# Designing a nanobody against bacterial cytidine deaminase

The target was a bacterial cytidine deaminase, an enzyme that converts cytidine to uridine. The site combined its N-terminal helix with nearby strands and a loop. All structures and binding outcomes here were predicted by a computer model, and none came from an experiment.

Target sequence: MITEALKARELAYAPYSKFKVGAALKTKSGKIYHGCNIENAAYSMCNCAERTALFKAYSDGEREFELLSVVADTHRPTPPCGACRQVIAELCSKDMKIVLTNLKGDIQETTVNDLLPGAFSPADLK

Starting nanobody: QVQLQESGGGLVQPGGSLRLSCAASGDFDKIILIGWYRQAPGHQRELVAVKNRNGHTYYTESVKGRFTISRDNARKMVYLQMNSLKPEDTAVYYCNAIVEDEYYYDGDLKNYWGQGTQVTVSS

The predicted pose of the binder on its target:
């Protein structure tokens, strides 16, 4: 899953922030959906990597997910932004695992519930 | 537990080749991702190449087509074949393994590093 998220990140369209994110979503049926962030000059039209992968899976009729892997070029593994966390919380089971990585070999494993126990948690940013 | 030991570093001329080796001891079959990172003086450590347990690989752009990662499960070895070496490839190369920890209900991943091997490409 981490290698799939790394490959997905290469396709990011991030001319404004220069911040590329890749995601790979595994369904319980074993299918893998890729996403990368796709920016827009109208900021409200930007779409994160995690949301891209989830919406692709939903559009194929997939509803049960096993694992989400996310990679970004950060000092520490960084959780999804608030908007992506809300989408993840709505569409994924609370116990679904989320693996966060960077390009420096750091790794953090968490769950949907730990990421959004009702909103942002300061523990999710450490 | 996994212990990693790198070897095969050294001094080479531009255009030359080196093969790095990473010997893994311990729970080799529990490694889900293994590969190589490098750190040049004054730079942050960067990913070079990784291979997952299913054989899927990823290479950073600057090494694609020149470097090849391979895995020998019988010998518990991971190799990095480095061809067409450039001065920019000069760095300490680290072997890294991510291991699935079965001792916790929430499924922790453990991250293991070797001590590094120096690769120097000088004109």
């Amino acid at each position: 899953m981490i290698t799939e998220a790394l490959k997905a990140r290469e396709l990011a369209y991030a001319p404004y922030s220069k911040f590329k994110v890749g995601a790979a979503l595994k369904t319980k049926s074993g299918k893998i959906y890729h996403g990368c962030n796709i920016e827009n000059a109208a900021y409200s039209m930007c779409n994160c990597a995690e949301r891209t992968a989830l919406f692709k899976a939903y559009s194929d009729g997939e509803r049960e997910f096993e694992l989400l892997s996310v990679v970004a070029d950060t000092h520490r593994p960084t959780p999804p932004c608030g908007a992506c966390r809300q989408v993840i919380a709505e569409l994924c089971s609370k116990d679904m695992k989320i693996v966060l990585t960077n390009l420096k070999g750091d790794i953090q494993e968490t769950t949907v519930n730990d990421l959004l126990p009702g909103a942002f948690s300061p523990a999710d940013l450490k | 537990q996994v212990q990693l030991q790198e070897s095969g570093g050294g001094l080479v001329q531009p255009g030359g080749s080196l093969r790095l080796s990473c010997a893994a001891s311990g729970d080799f079959d529990k490694i889900i991702l293994i590969g190589w990172y490098r750190q040049a003086p004054g730079h942050q450590r960067e990913l070079v190449a990784v291979k997952n347990r299913n054989g899927h690989t990823y290479y950073t752009e600057s090494v694609k087509g020149r470097f090849t990662i391979s895995r020998d499960n019988a010998r518990k070895m991971v190799y990095l074949q480095m061809n067409s070496l450039k001065p920019e490839d000069t760095a300490v190369y680290y072997c890294n393994a991510i291991v699935e920890d079965e001792y916790y209900y929430d499924g922790d991943l453990k991250n293991y590093w070797g001590q590094g091997t120096q690769v120097t490409v000088s004109s």

Numbering runs sequentially along each chain, without an antibody scheme. At the start, the nanobody's first two binding loops, CDR1 and CDR2, faced the target helix from Ile2 to Glu10. Its framework met the target loop from Leu103 to Asp106, while CDR3 reached the target's strand residues Lys97, Val99, Ile107 and Glu109.

## 1. Asn52 to Asp

Binder Asn52, in CDR2, hydrogen-bonded to target Thr3. Changing it to Asp was predicted to improve binding, and this mutant became the current lead. Asp52 kept the bond and also packed against Thr3, while binder Gln44 gained a hydrogen bond to target His75. A carboxylate of nearly the same shape may have suited the threonine hydroxyl better.

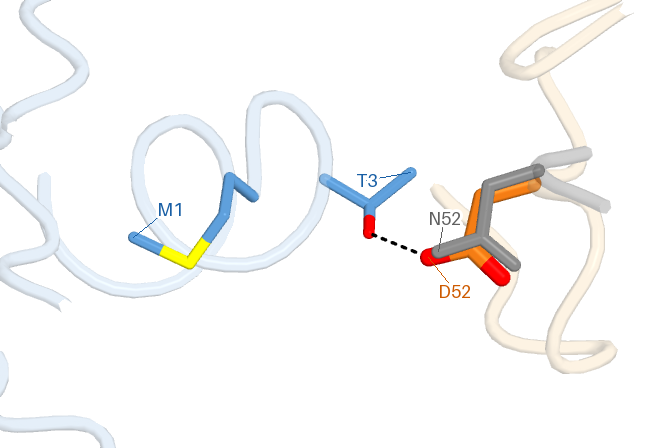
Asn52 to Asp near target Met1 and Thr3, with the old side chain gray, the new one orange and target residues blue. Only one of the repeated predictions is pictured each time, with dashes for its possible hydrogen bonds; the discussion ignores those that don't recur across predictions.

## 2. Leu109 to Tyr

In CDR3, Leu109 lay against target Val99, Ile107 and Glu109. With Tyr there, the mutant ranked lower and was dropped. Tyr hydrogen-bonded to target Glu109 but left Val99, and binder Asn111 lost its packing on target Ile107. The larger ring probably fitted this surface less well.

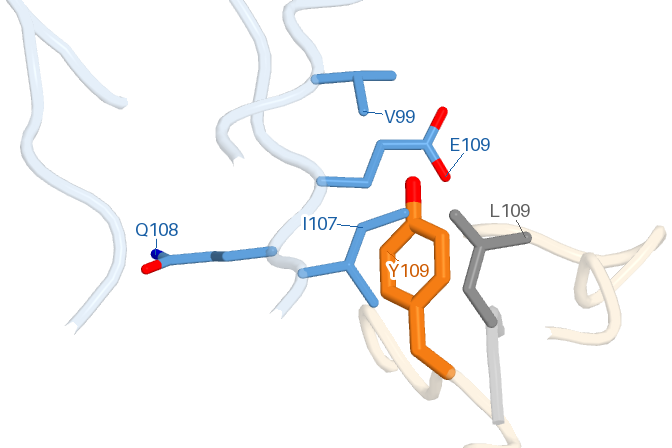
Leu109 to Tyr beside target Val99, Ile107 and Glu109, with the old binder laid onto the new pose.

## 3. His56 to Phe, Tyr104 to Leu, Leu109 to Ser

CDR2's His56 hydrogen-bonded to target Glu4. In CDR3, Tyr104 had no consistent partner, and Leu109 covered the target strands. Together, the mutations were predicted to impair binding severely, so none was kept. The model could not place this mutant reliably. Losing leucine's hydrophobic surface was a plausible cause, but it was not tested alone.

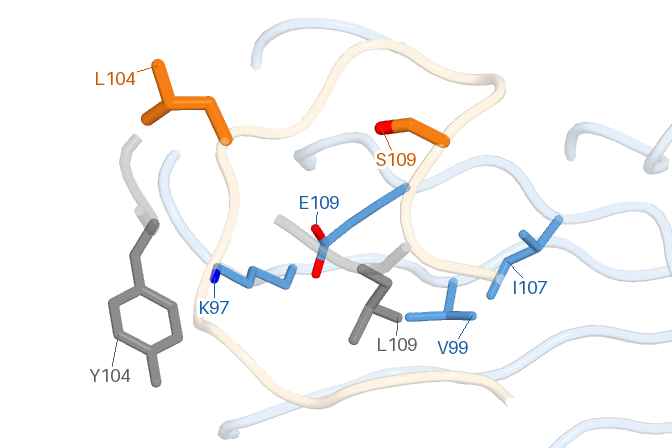
Leu109 to Ser and Tyr104 to Leu on the earlier pose, with target Lys97, Val99, Ile107 and Glu109.

## 4. His56 to Leu, Gly107 to Lys, Asp108 to Thr

Binder His56 still bonded to target Glu4. In CDR3, Gly107 grazed target Glu109, and Asp108 held a negative charge near that same glutamate. The predicted effect was positive, and all three mutations entered the current lead.

Leu56 packed against target Thr3, Glu4 and Lys7, Lys107 made a backbone hydrogen bond to target Lys97, and Thr108 only brushed target Glu109. Binder Asp52 lost its hydrogen bond to Thr3. Better helix packing and less charge repulsion could each have helped.

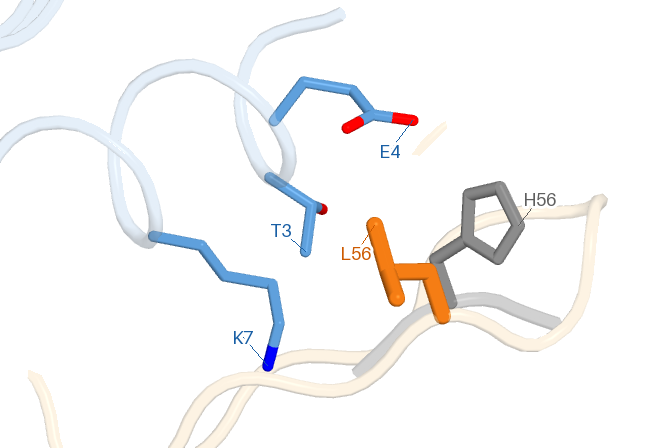
His56 to Leu beside target Thr3, Glu4 and Lys7.

## 5. Asp52 to Asn, Thr108 to Ser, Asn111 to Asp

Binder Asp52 rested on target Thr3, and Thr108 lightly touched target Glu109. Asn111, in CDR3, hydrogen-bonded to the backbone of target Gly105 and packed against target Ile107. The triple mutant ranked far lower and was discarded. Its placement was too uncertain to reveal which mutation was responsible.

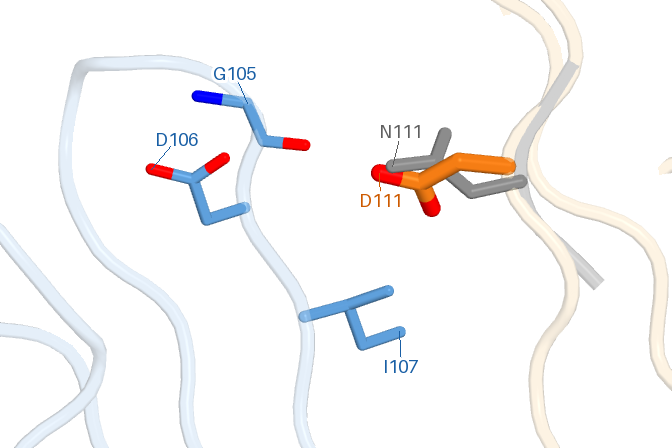
Asn111 to Asp on the earlier pose, near target Gly105, Asp106 and Ile107.

## 6. Asn111 to Asp

This mutant changed only binder Asn111, the partner of target Gly105 and Ile107. Asp was predicted to weaken binding greatly, again without a dependable pose, so Asn stayed. This mutation alone could therefore account for the previous result. Asp lacks the amide's hydrogen-bond donor, which the target backbone may have needed, and its charge may have repelled target Asp106.

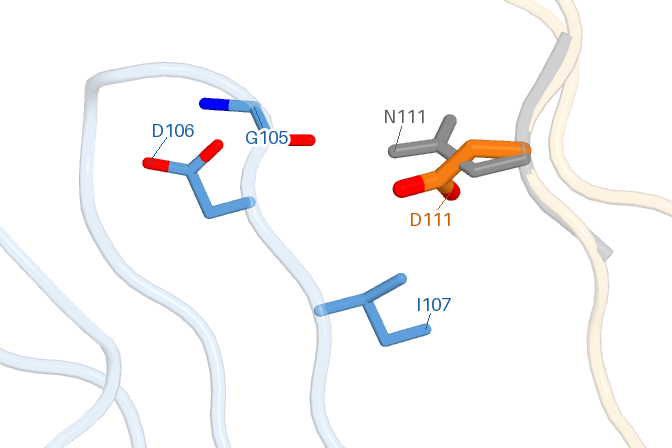
Asn111 to Asp alone, laid onto the earlier pose beside target Gly105, Asp106 and Ile107.

## 7. Leu56 to Phe, Tyr58 to Phe, Asn111 to Gly

Binder Leu56 covered target Thr3, Glu4 and Lys7. Its CDR2 neighbor Tyr58 lay on target Leu6, Lys7 and Glu10, hydrogen-bonding to the last, while Asn111 held target Gly105 and Ile107. The predicted effect was strongly negative, and the current lead stood.

Phe56 only skimmed the helix, Phe58 kept its packing without the hydrogen bond, and Gly111 lost nearly all contact. These losses probably outweighed gains elsewhere, including a salt bridge from binder Lys64 to target Glu10.

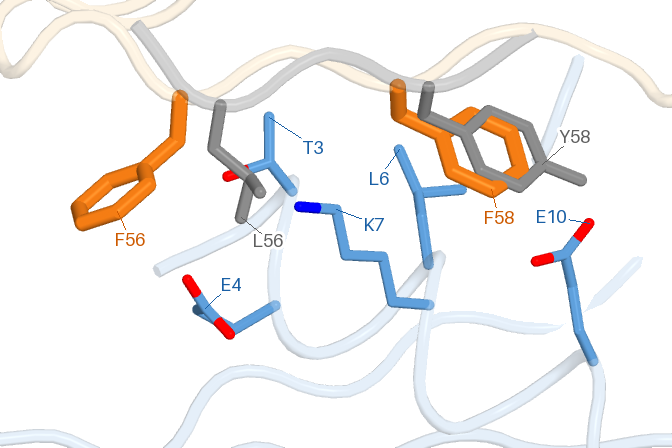
Tyr58 to Phe and Leu56 to Phe along target Thr3, Glu4, Leu6, Lys7 and Glu10.

## 8. Asp52 to Tyr, Thr57 to Ser, Tyr58 to Arg

All three CDR2 residues met the target helix: Asp52 at Thr3, Thr57 through a backbone hydrogen bond to Lys7, and Tyr58 across Leu6, Lys7 and Glu10. Replacing them was predicted to impair binding badly, and the mutant was set aside. No trustworthy pose emerged. Crowding at position 52 or loss of the ring at 58 might have contributed.

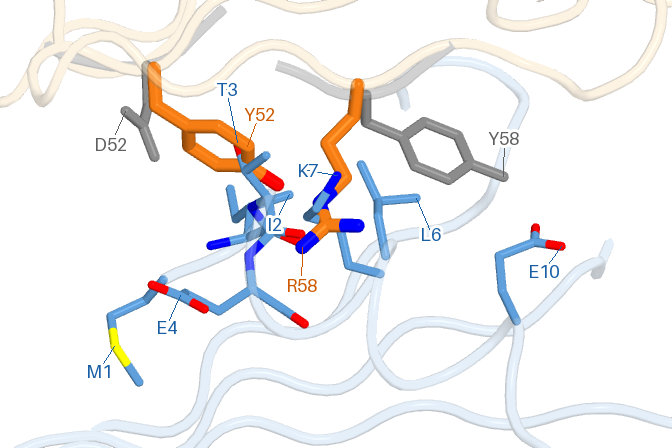
Tyr58 to Arg and Asp52 to Tyr on the earlier pose, near target Thr3, Leu6, Lys7 and Glu10.

## 9. Asp52 to Gln

Binder Asp52, packed against target Thr3, became the longer, neutral Gln. The mutant ranked far lower, so Asp remained. Yet Gln52 kept the packing and added hydrogen bonds to target Thr3 and the backbone of Met1 and Thr3. The contacts did not explain the result, although a preference for a short, acidic residue would fit every variant at this position.

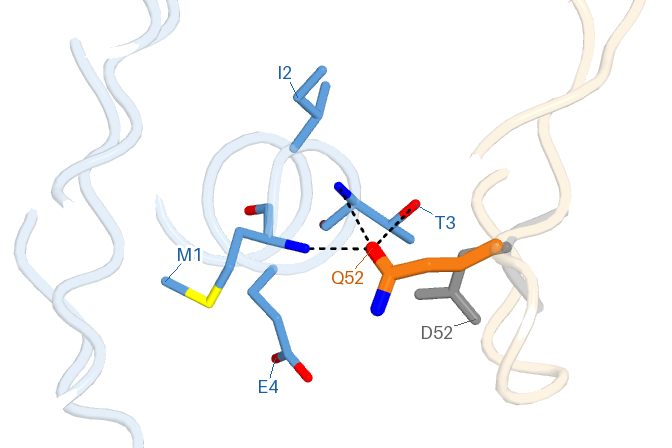
Asp52 to Gln beside target Met1, Ile2, Thr3 and Glu4.

## 10. Asn111 to Met

Met replaced binder Asn111, which bonded to target Gly105 and touched Ile107. This was predicted to weaken binding and was not adopted. Met111 packed against both target residues but made no hydrogen bond. Like Asp and Gly, it lacked a side-chain donor, suggesting that the amide mattered here.

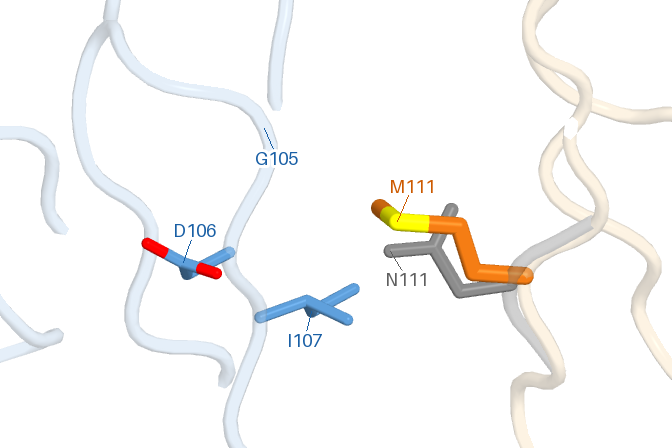
Asn111 to Met beside target Gly105, Asp106 and Ile107.

## 11. Leu33 to Gln, Lys107 to Gly

CDR1's Leu33 packed against target Ile2, and binder Lys107 made a backbone hydrogen bond to target Lys97. The double mutant ranked higher and became the current lead.

Gln33 hydrogen-bonded to target Thr3. Gly107 kept the backbone bond to target Lys97, and binder Asp106 added another. Binder Lys64 formed a salt bridge with target Glu10 as Tyr58 lost its hydrogen bond there, and binder Leu109 stopped packing against target Ile107. The new polar contact or a more flexible CDR3 may have helped, but neither mutation was isolated.

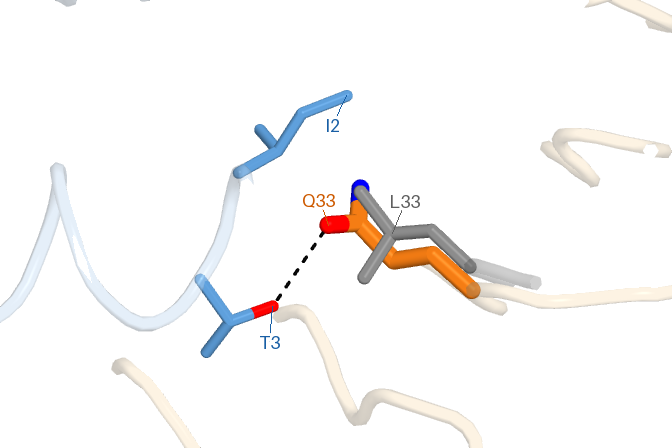
Leu33 to Gln beside target Ile2 and Thr3.

## 12. Leu109 to Arg

Binder Leu109 now lay on target Val99 and Glu109, with a backbone hydrogen bond to the latter. For Arg, the predicted effect was negative, and Leu was retained. Arg109 preserved those contacts, reached target Ile107 and formed a salt bridge with Glu109. Elsewhere, binder Gln33 and Tyr58 gained contacts, but Lys64 lost its salt bridge. The cost of stripping water from a charge beside hydrophobic residues may have exceeded the gains.

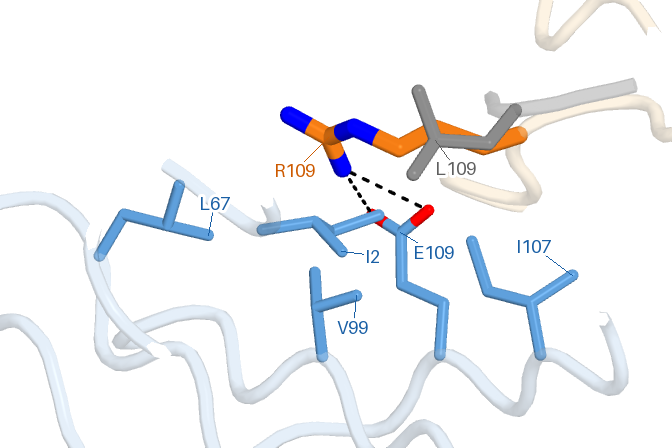
Leu109 to Arg near target Val99, Ile107 and Glu109.

## 13. Gln33 to Leu, Leu109 to Phe

Binder Gln33 bonded to target Thr3, while Leu109 contacted target Val99 and Glu109. This pair of mutations was predicted to weaken binding sharply, and neither was carried forward. Leu33 traded the Thr3 bond for packing on target Ile2, and binder Asp52 no longer packed against Thr3. Phe109 reached target Ile107 but lost the backbone bond to Glu109. Either mutation could have hurt, and the ring may have fitted poorly, as suspected for Tyr.

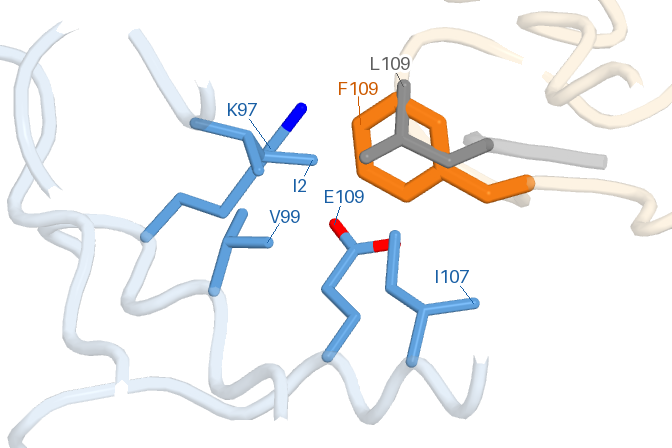
Leu109 to Phe near target Lys97, Val99, Ile107 and Glu109.

## 14. Asp106 to Gly, Thr108 to Ser

In CDR3, Asp106 made a backbone hydrogen bond to target Lys97, and Thr108 grazed target Lys97 and Glu109. The mutant ranked about the same, leaving the current lead in place. Gly106 only brushed Lys97, while Ser108 kept the light contacts. Neither replaced side chain appeared essential.

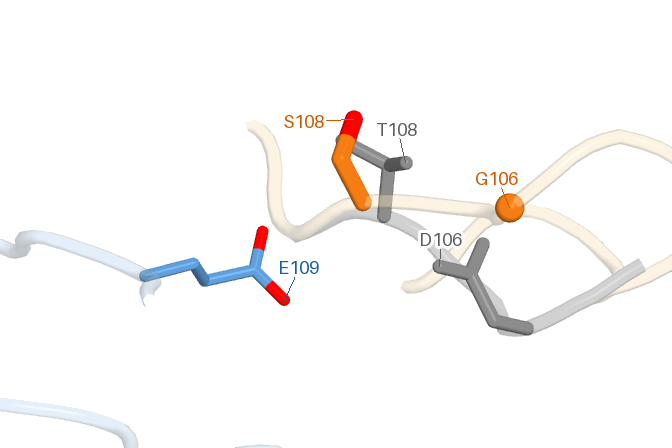
Asp106 to Gly and Thr108 to Ser near target Glu109.

## 15. Tyr58 to Leu, Gly107 to Gln

Binder Tyr58 covered target Leu6, Lys7 and Glu10, and Gly107 bonded through its backbone to target Lys97. The mutations were predicted to impair binding and were rejected. Leu58 touched the same helix residues, whereas Gln107 lost the bond and merely grazed target Glu109. A smaller packing surface or an altered CDR3 backbone could have been responsible.

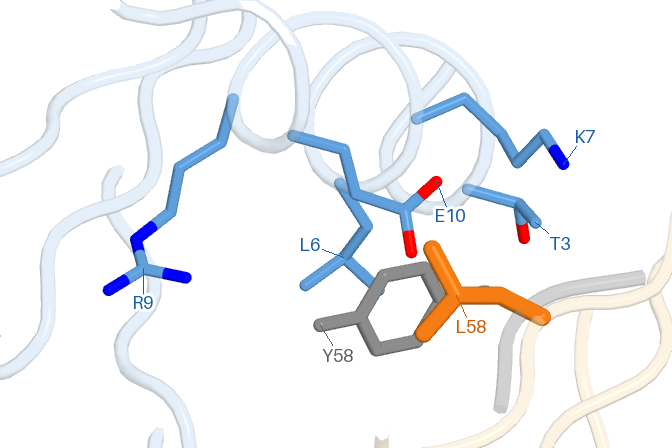
Tyr58 to Leu beside target Leu6, Lys7 and Glu10.

## What this target wants from a binder

The best design was mutant 11, which ranked far higher than the start and had a confidently predicted interface. It carried Leu33 to Gln, Asn52 to Asp, His56 to Leu and Asp108 to Thr.

Final nanobody: QVQLQESGGGLVQPGGSLRLSCAASGDFDKIIQIGWYRQAPGHQRELVAVKDRNGLTYYTESVKGRFTISRDNARKMVYLQMNSLKPEDTAVYYCNAIVEDEYYYDGTLKNYWGQGTQVTVSS

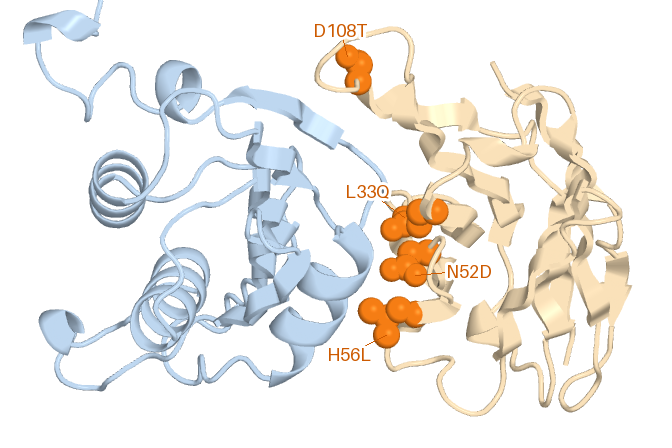
The final complex, with the target pale blue, the binder pale orange and side chains that differ from the start as orange spheres.

Along the target helix, the predictions favored a short, acidic Asp at binder position 52. They also supported polar Gln33, aliphatic Leu56 and aromatic Tyr58, though only through combined mutations. Against the target's strands and loop, they favored medium-sized, hydrophobic Leu109 and the hydrogen-bonding amide of Asn111. Small neutral residues were acceptable at binder position 108, near target Glu109. Framework residues Tyr37, Gln44, Arg45, Leu47 and Trp113 held the target loop in the model but were never varied.

The predictions argued against Gln at binder position 52, aromatic rings or Arg at 109, and Asp or Met at 111. Extra contacts alone were a poor guide: Gln52 and Arg109 both added polar bonds, and both ranked lower.